Supplementary Note: Sequential Variants of a Minibinder Against a Translational Machinery Protein from Holophagaceae

The surface covered by the binder combined an exposed strand edge, a helix and nearby loops. The target was a translational machinery protein from Holophagaceae, and the sequence used may be one domain of it. The strand ran from Lys25 to Gln30, with Ile18 and Phe20 on a neighboring strand; the helical part included Arg42, Glu46, Gln49, Val50 and Arg52. The surface was thus mixed: greasy patches at Phe20, Leu27, Ile29 and Val50, basic side chains at Lys25, Arg42 and Arg52, and acidic ones at Asp21, Glu46 and Asp53.

Target sequence: MIVNAGVWIDNLKALVVIVFDGGEKKLEIQAEPGPRPGQFTRFYTEVIQVLRDAESILIFGPGQAKEDLRAHLQRARLQDKVLGVEPAEAMTDPQFMAKVRERFQHPGGHLGTA

The binder was a 71-residue minibinder.

Starting binder sequence: SYEIYVNGILVWRLEADEDSIKIHRKSTEEEEALLTEAEKAEGDEALHELIKYLLRRIIERELARRAAAAQ

This is the structural model for those sequences.
């Protein structure tokens, strides 16, 4: 089964939108509260467990966490799946889900071949 | 909800419905320090497999619904 993923990531959470042919679903991972929010190895490792099976990944967020996630993906040898890392201002969950769906809106592609 | 234990420590709780999955870490920093690197990797694989299982179920149900509606 092939899916694409868009990730909103900041120091509070990661919201992962999984896009497949016919819809999208979301996952949410809370960042660990502590002295270095968004920099904890466990948080990024948890996000990577969601992203490992995605065909393509887009990363969004307002701060450094999006670049930190990209670095962790490189260490996990998943960097070839990352299509972009883009700054984004705060938006609602439905707005972000629509944004991700629009970015992956292509006929029949990877979602149909799994 | 679903729970993942590693070496007797509760590490994650996942809550899933037909629209979403929420992932909560339940282990403390002190509990995490008791786990070896091999145990942490075992936990990461268990988390991945559970996420994959839950997503497959949710996606397959939606695709089946869509296929039925197209007939």
């Amino acid at each position: 089964m092939i899916v694409n993923a868009g990730v909103w990531i900041d120091n509070l959470k990661a919201l992962v939108v999984i896009v497949f042919d016919g819809g999208e679903k979301k996952l949410e991972i809370q960042a660990e509260p502590g002295p270095r929010p968004g920099q904890f190895t466990r948080f990024y490792t948890e996000v990577i467990q969601v992203l490992r099976d995605a065909e393509s990944i887009l990363i969004f967020g307002p701060g450094q966490a999006k670049e930190d996630l990209r670095a962790h993906l490189q260490r996990a040898r998943l960097q070839d799946k990352v299509l972009g890392v883009e700054p984004a201002e705060a938006m609602t969950d439905p707005q972000f889900m629509a944004k991700v769906r629009e970015r992956f809106q292509h006929p029949g592609g990877h979602l149909g071949t799994a | 909800s679903y729970e993942i234990y590693v070496n007797g420590i509760l590490v994650w709780r996942l809550e899933a419905d037909e629209d979403s999955i929420k992932i909560h870490r339940k282990s403390t920093e002190e509990e995490e320090a008791l786990l070896t690197e091999a145990e942490k990797a075992e936990g990461d694989e268990a988390l991945h497999e559970l996420i994959k299982y839950l997503l497959r179920r949710i996606i397959e149900r939606e695709l089946a619904r869509r296929a039925a509606a197209a007939q």

In the starting model, binder strand 3 (Ser20 to Arg25) paired with the target's strand edge through Ile21 and Ile23, while binder helix 2 (Asp44 to Arg66) lay across the target helix, Phe20 and the loop at Asp21 and Gly22. All structures and outcomes described here were computed; no binding was measured. Each variant was compared with the template, meaning the best design up to that point.

Variant 1. The edit was R66T, near the end of binder helix 2. It came out far behind the template in the prediction, and the template was kept. Arg66 had hydrogen-bonded through its side chain to the backbone of target Asp21 and lain against Gly22. The model did not place Thr66 with confidence, so no replacement contact could be read. A plausible reason is that threonine was too short to maintain the arginine's reach.

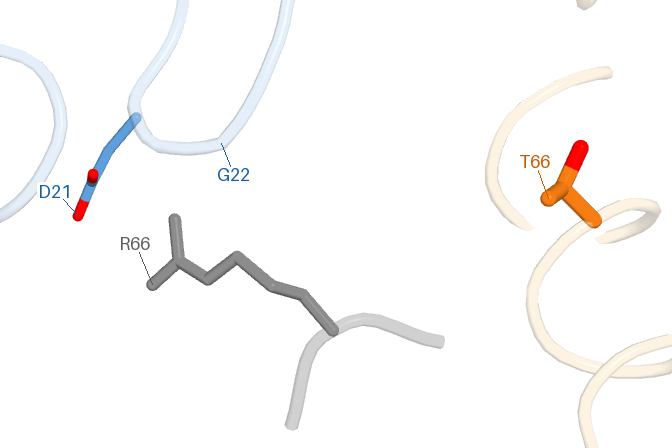
Close-up of R66T laid onto the earlier design's pose, with the old side chain in gray, the new one in orange and target residues Asp21 and Gly22 in blue. Only one of the repeated predictions is pictured each time, with dashes for its possible hydrogen bonds; some don't hold up in repeat predictions, and the text doesn't count them.

Variant 2. The edit was I23K, in the middle of binder strand 3. It was predicted to be severely damaging, and the template stood. Ile23 had paired backbone to backbone with target Glu28 and rested its side chain on Ile29. Lys23 had no reliably modelled position. The likely problem was a charged side chain replacing a greasy one beside Ile29.

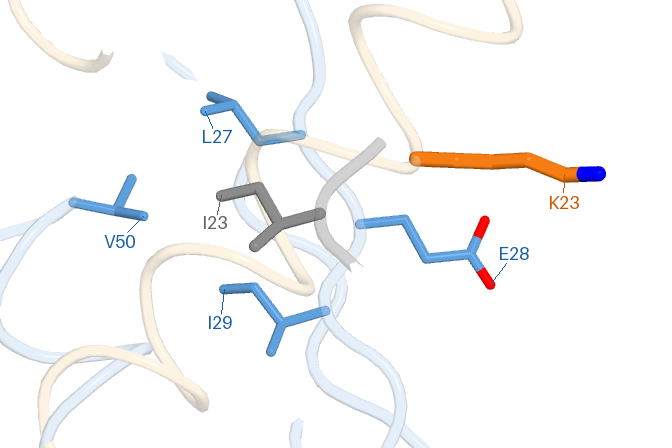
Close-up of I23K laid onto the earlier design's pose, with target residues Leu27, Glu28, Ile29 and Val50.

Variant 3. The edits were I51P/K52I, side by side in binder helix 2. Together they came out far behind, and the template was unchanged. Ile51 had sat against target Gln49 and Val50, whereas Lys52 had only grazed Asp53. Neither new residue was confidently placed. Proline is a poor fit within a helix, which may account for much of the loss, but the pair was not separated.

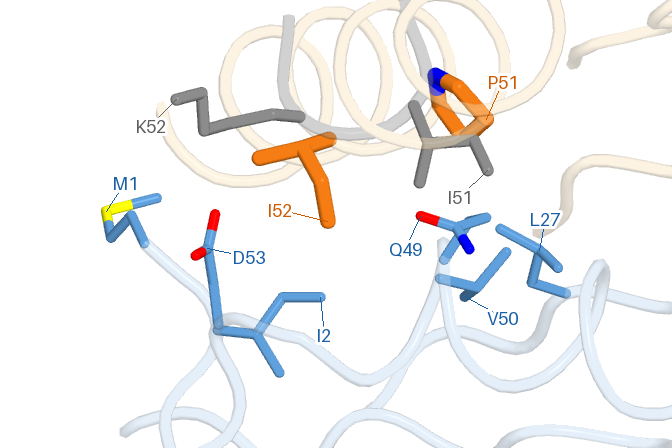
Close-up of K52I and I51P, with target residues Met1, Ile2, Leu27, Gln49, Val50 and Asp53.

Variant 4. The edits were E45K/E62Q, at two positions on binder helix 2. The pair was predicted to be damaging, though less drastically than the preceding variants, and was not carried forward. Glu45 had formed a salt bridge with target Arg52; Lys45 kept no steady contact. Gln62 gave up Glu62's contact with Phe20 but gained a hydrogen bond to Lys25. Elsewhere, binder Arg25 lost its salt bridge with target Glu32, while binder Glu29 gained contact with Pro35. Placing a positive charge near Arg52 probably hurt, but the separate effects remained unknown.

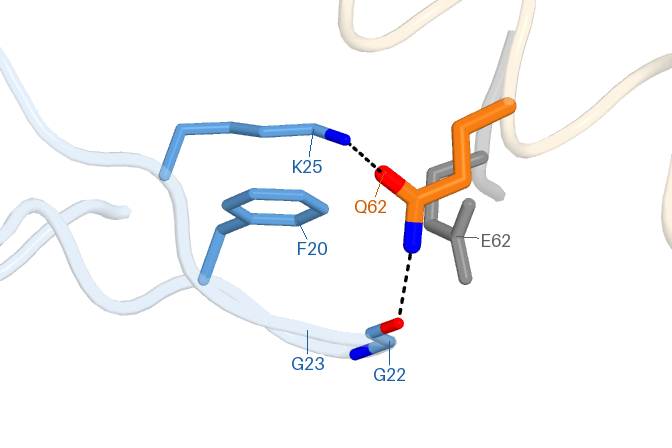
Close-up of E62Q, with target residues Phe20, Gly22, Gly23 and Lys25.

Variant 5. The edits were D44A/L63Y, at the beginning and toward the end of binder helix 2. The pair came out ahead in the prediction and became the new template. Asp44 had made a salt bridge with target Arg42; Ala44 made only glancing contact with Thr45 and Gln49. Leu63 had rested on Phe20, and Tyr63 kept that contact while reaching Asp21. Binder Ser27 also gained a hydrogen bond to Arg42. The aromatic ring plausibly suited Phe20, although the two edits were never tested apart.

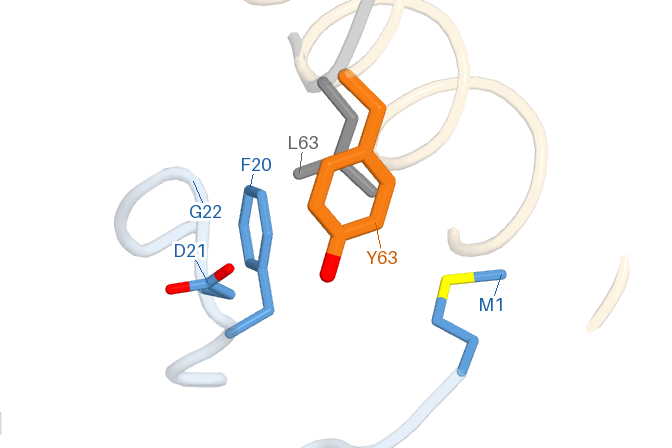
Close-up of L63Y, with target residues Met1, Phe20, Asp21 and Gly22.

Variant 6. The edits were K22P/S27E, in binder strand 3 and the loop after it. They were predicted to be severely damaging in combination, leaving the template in place. Residue 22 had little contact with target Glu28 before or after. Glu27 replaced Ser27's hydrogen bonds to Arg42 with a salt bridge, yet binder Asp19 lost both its salt bridge with Lys25 and its backbone pairing with Lys26. Proline may have disturbed the strand, since it lacks the backbone hydrogen that strand pairing uses; the new salt bridge did not rescue the pair.

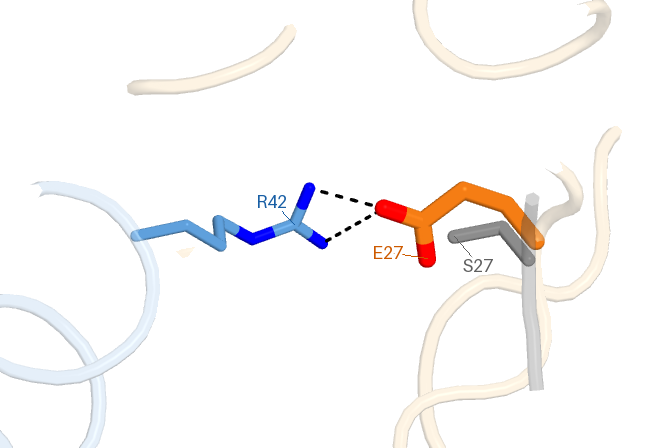
Close-up of S27E, with target residue Arg42.

Variant 7. The edit was E18K, in the loop before binder strand 3. It was predicted to be tolerated, level with the template, and was not adopted. Before and after, residue 18 hydrogen-bonded to target Lys25 through its own backbone. That shared contact offers a simple reason why the change of side-chain charge mattered little. Binder Arg56 lost its contact with Met1, without an evident penalty.

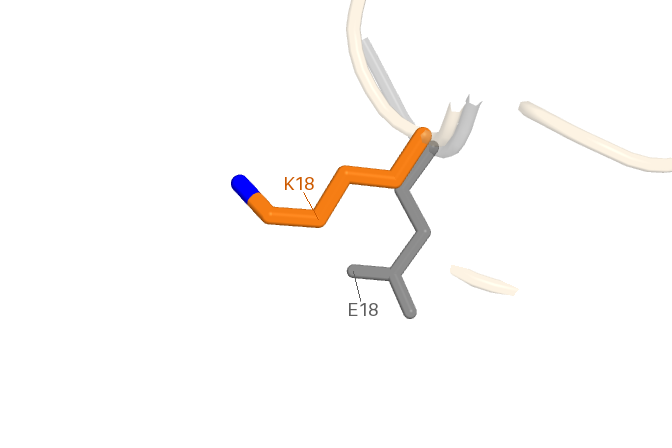
Close-up of E18K, with no target residue near enough to be drawn.

Variant 8. The edit was K52H, on binder helix 2. It ran even with the template in the prediction, so the template remained. Lys52 had merely brushed target Asp53, while His52 both hydrogen-bonded to it and lay against it. The added contact brought no predicted gain, perhaps because binder His48 already engaged Asp53.

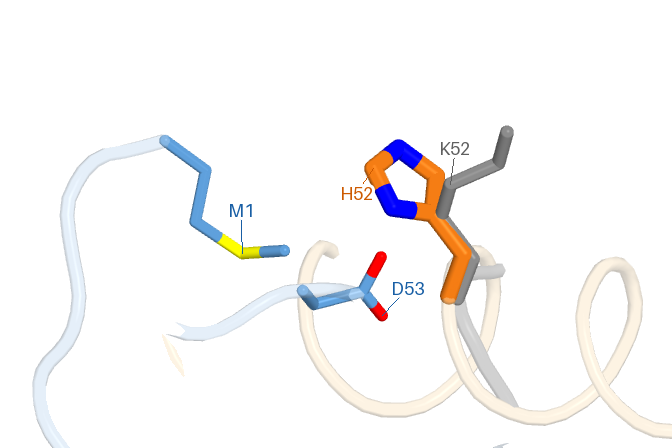
Close-up of K52H, with target residues Met1 and Asp53.

Variant 9. The edit was I51M, again on binder helix 2. It came out far behind, and the template was retained. Ile51 had touched target Gln49 and Val50; Met51 kept Val50, lost Gln49 and gained Leu27. Both side chains are greasy, so polarity cannot explain the drop. Methionine's longer, more flexible shape may have fitted less well, but the contacts alone do not settle it.

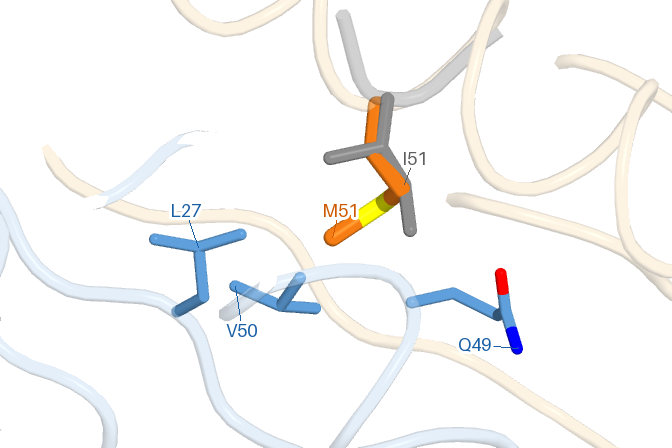
Close-up of I51M, with target residues Leu27, Gln49 and Val50.

Variant 10. The edits were I51R/Y63F, both on binder helix 2. Their combination was predicted to be severely damaging, and the template did not change. Ile51 had lain against target Gln49 and Val50, and Tyr63 against Phe20 and Asp21. Neither replacement was placed reliably. A charged arginine beside Val50 was a likely liability, but the effect of removing the tyrosine's hydroxyl could not be isolated.

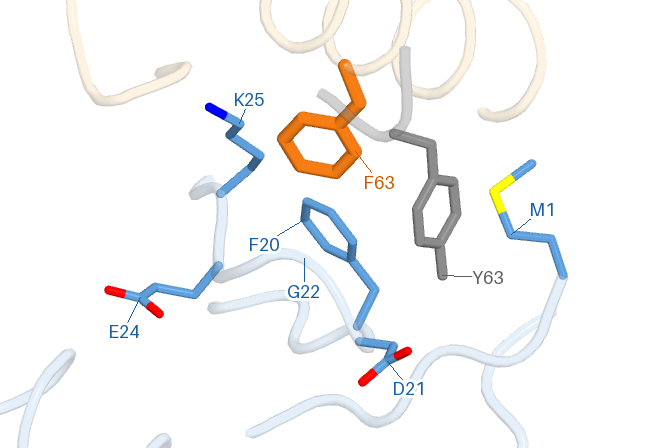
Close-up of Y63F laid onto the earlier design's pose, with target residues Met1, Phe20, Asp21, Gly22, Glu24 and Lys25.

Variant 11. The edit was H48M, on binder helix 2. It was predicted to be severely damaging and was set aside. His48 had touched target Gln49, Arg52 and Asp53, with a hydrogen bond to Asp53. Met48 kept the first two neighbors but lost Asp53 entirely. Methionine's greasy side chain was probably a poor substitute beside that acidic residue. Binder Ser27's hydrogen bond to Arg42 and Glu45's salt bridge with Arg52 also disappeared.

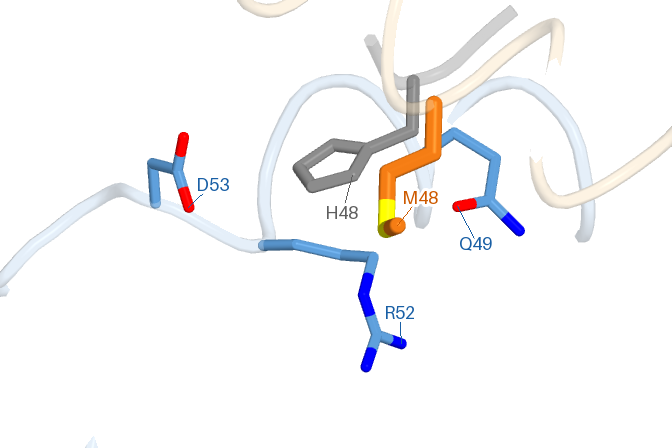
Close-up of H48M, with target residues Gln49, Arg52 and Asp53.

Variant 12. The edit was R66Q, near the end of binder helix 2. It came out ahead in the prediction and was carried forward as the template. In the preceding template, Arg66 had only lain against target Gly22; Gln66 hydrogen-bonded to that residue's backbone. Binder Tyr63 gained a hydrogen bond to Asp21. Contacts were lost elsewhere: Ser27's hydrogen bond to Arg42, His48's packing against Asp53 and Leu55's touch on Leu27. An uncharged polar side chain long enough to reach the loop may explain the benefit.

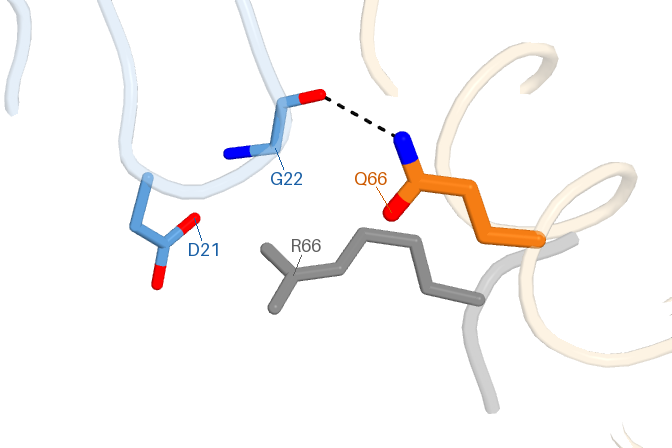
Close-up of R66Q, with target residues Asp21 and Gly22.

Variant 13. The edits were S20T/L55I, on binder strand 3 and helix 2. Together they came out far behind, and the template was kept. Thr20 preserved Ser20's contact with target Lys26. Ile55 kept Ile18 and added Leu27. Binder Arg25 and Ser27 gained hydrogen bonds, to the backbone of Gln30 and to Arg42, and His48 regained its packing against Asp53. Nothing in these contacts explained the poor result.

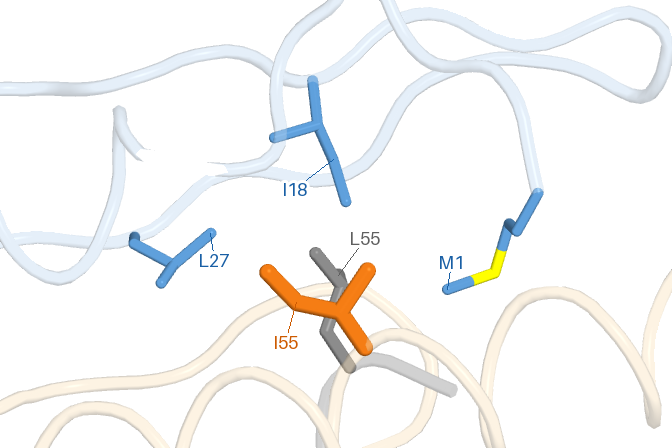
Close-up of L55I, with target residues Met1, Ile18 and Leu27.

Variant 14. The edits were S27R/L55I, in the loop after binder strand 3 and on helix 2. This pair, too, was predicted to be severely damaging, so the template held. Ser27 had scarcely met target Arg42, whereas Arg27 brought a like charge close to it. Ile55 again touched both Ile18 and Leu27. Binder Arg25 gained a hydrogen bond to the backbone of Gln30 but lost its packing against Arg42. Charge repulsion was a reasonable suspect, though L55I was present as well.

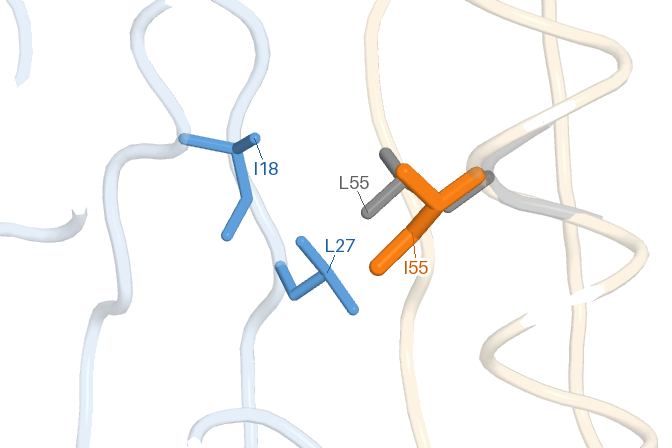
Close-up of L55I, with target residues Ile18 and Leu27.

Variant 15. The edits were S27Q/R56I, in the same loop and on binder helix 2. They were predicted to be tolerated as a pair, with no real change, and the template stayed. Gln27 hydrogen-bonded to target Arg42 through its backbone, and Ile56 kept Arg56's contact with Met1. Uncharged glutamine avoided placing a positive charge beside Arg42, which may be why the loop edit was accepted. Binder Arg25 also gained a hydrogen bond to the backbone of Gln30, and His48 packed against Asp53.

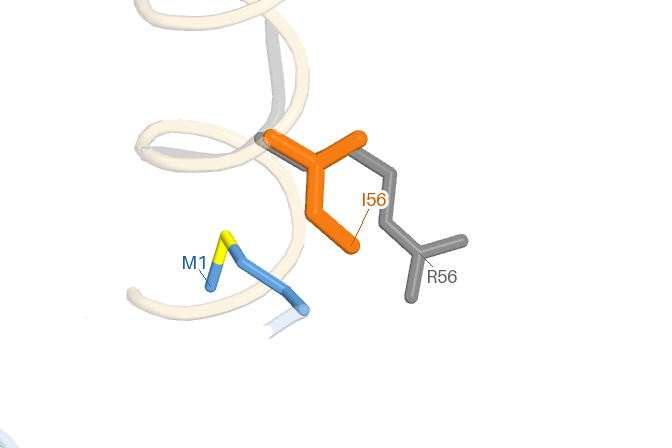
Close-up of R56I, with target residue Met1.

Variant 16. The edit was I58Q, on binder helix 2. It was about level with the template in the prediction and was not adopted. Ile58 and Gln58 both lay against target Lys25, and binder Leu55 gained contact with the same residue. A polar side chain was plausibly acceptable beside a lysine.

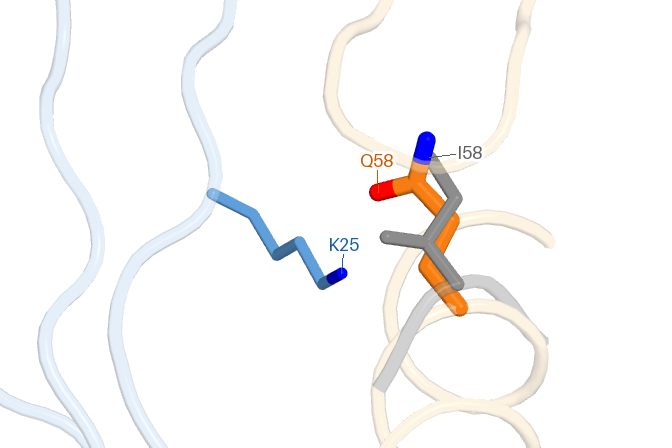
Close-up of I58Q, with target residue Lys25.

The best design overall was therefore the template from variant 12, which carried D44A/L63Y/R66Q and was predicted to be better than the starting binder.

Final binder sequence: SYEIYVNGILVWRLEADEDSIKIHRKSTEEEEALLTEAEKAEGAEALHELIKYLLRRIIEREYARQAAAAQ

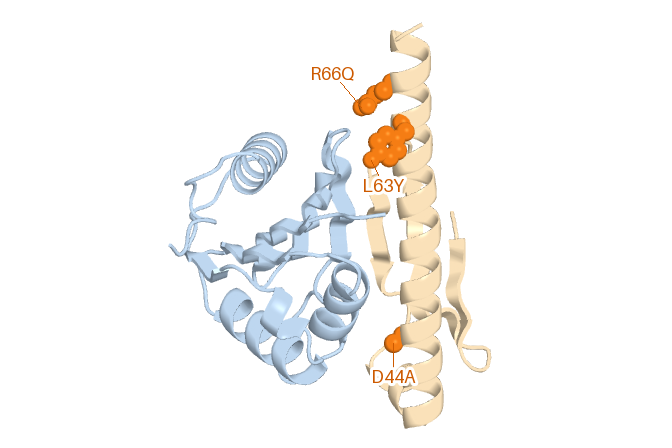
The whole final complex, with the target in pale blue, the binder in pale orange and the side chains that differ from the start as orange spheres.

What the target wants from a binder, as far as these predictions go, is a strand that pairs with its edge and a helix with a different job at each position. On the strand, they favored a greasy residue at 23, beside target Ile29. On the helix, isoleucine at 51 was the clearest requirement: methionine alone failed, and proline and arginine failed in pairs. Histidine at 48 was favored over methionine, in keeping with its hydrogen bond to Asp53. At 66, glutamine was favored over arginine and arginine over threonine, pointing to a long, polar side chain near Gly22. Tyrosine at 63 suited Phe20 and Asp21 in the model, but its benefit was never separated from D44A. Positions 18, 52 and 58 accepted the single changes tried, so they offer some freedom for other design needs. The predictions advise against proline in the pairing strand or the helix, and against added positive charge near Arg42 or Arg52, though each of these warnings rests on paired edits. L55I is also best avoided until tested alone, since both pairs containing it fell far behind. The pairing residue Ile21 and the salt-bridging Arg25 and Glu32 of the binder were never varied, so their importance is inferred only from their modelled contacts.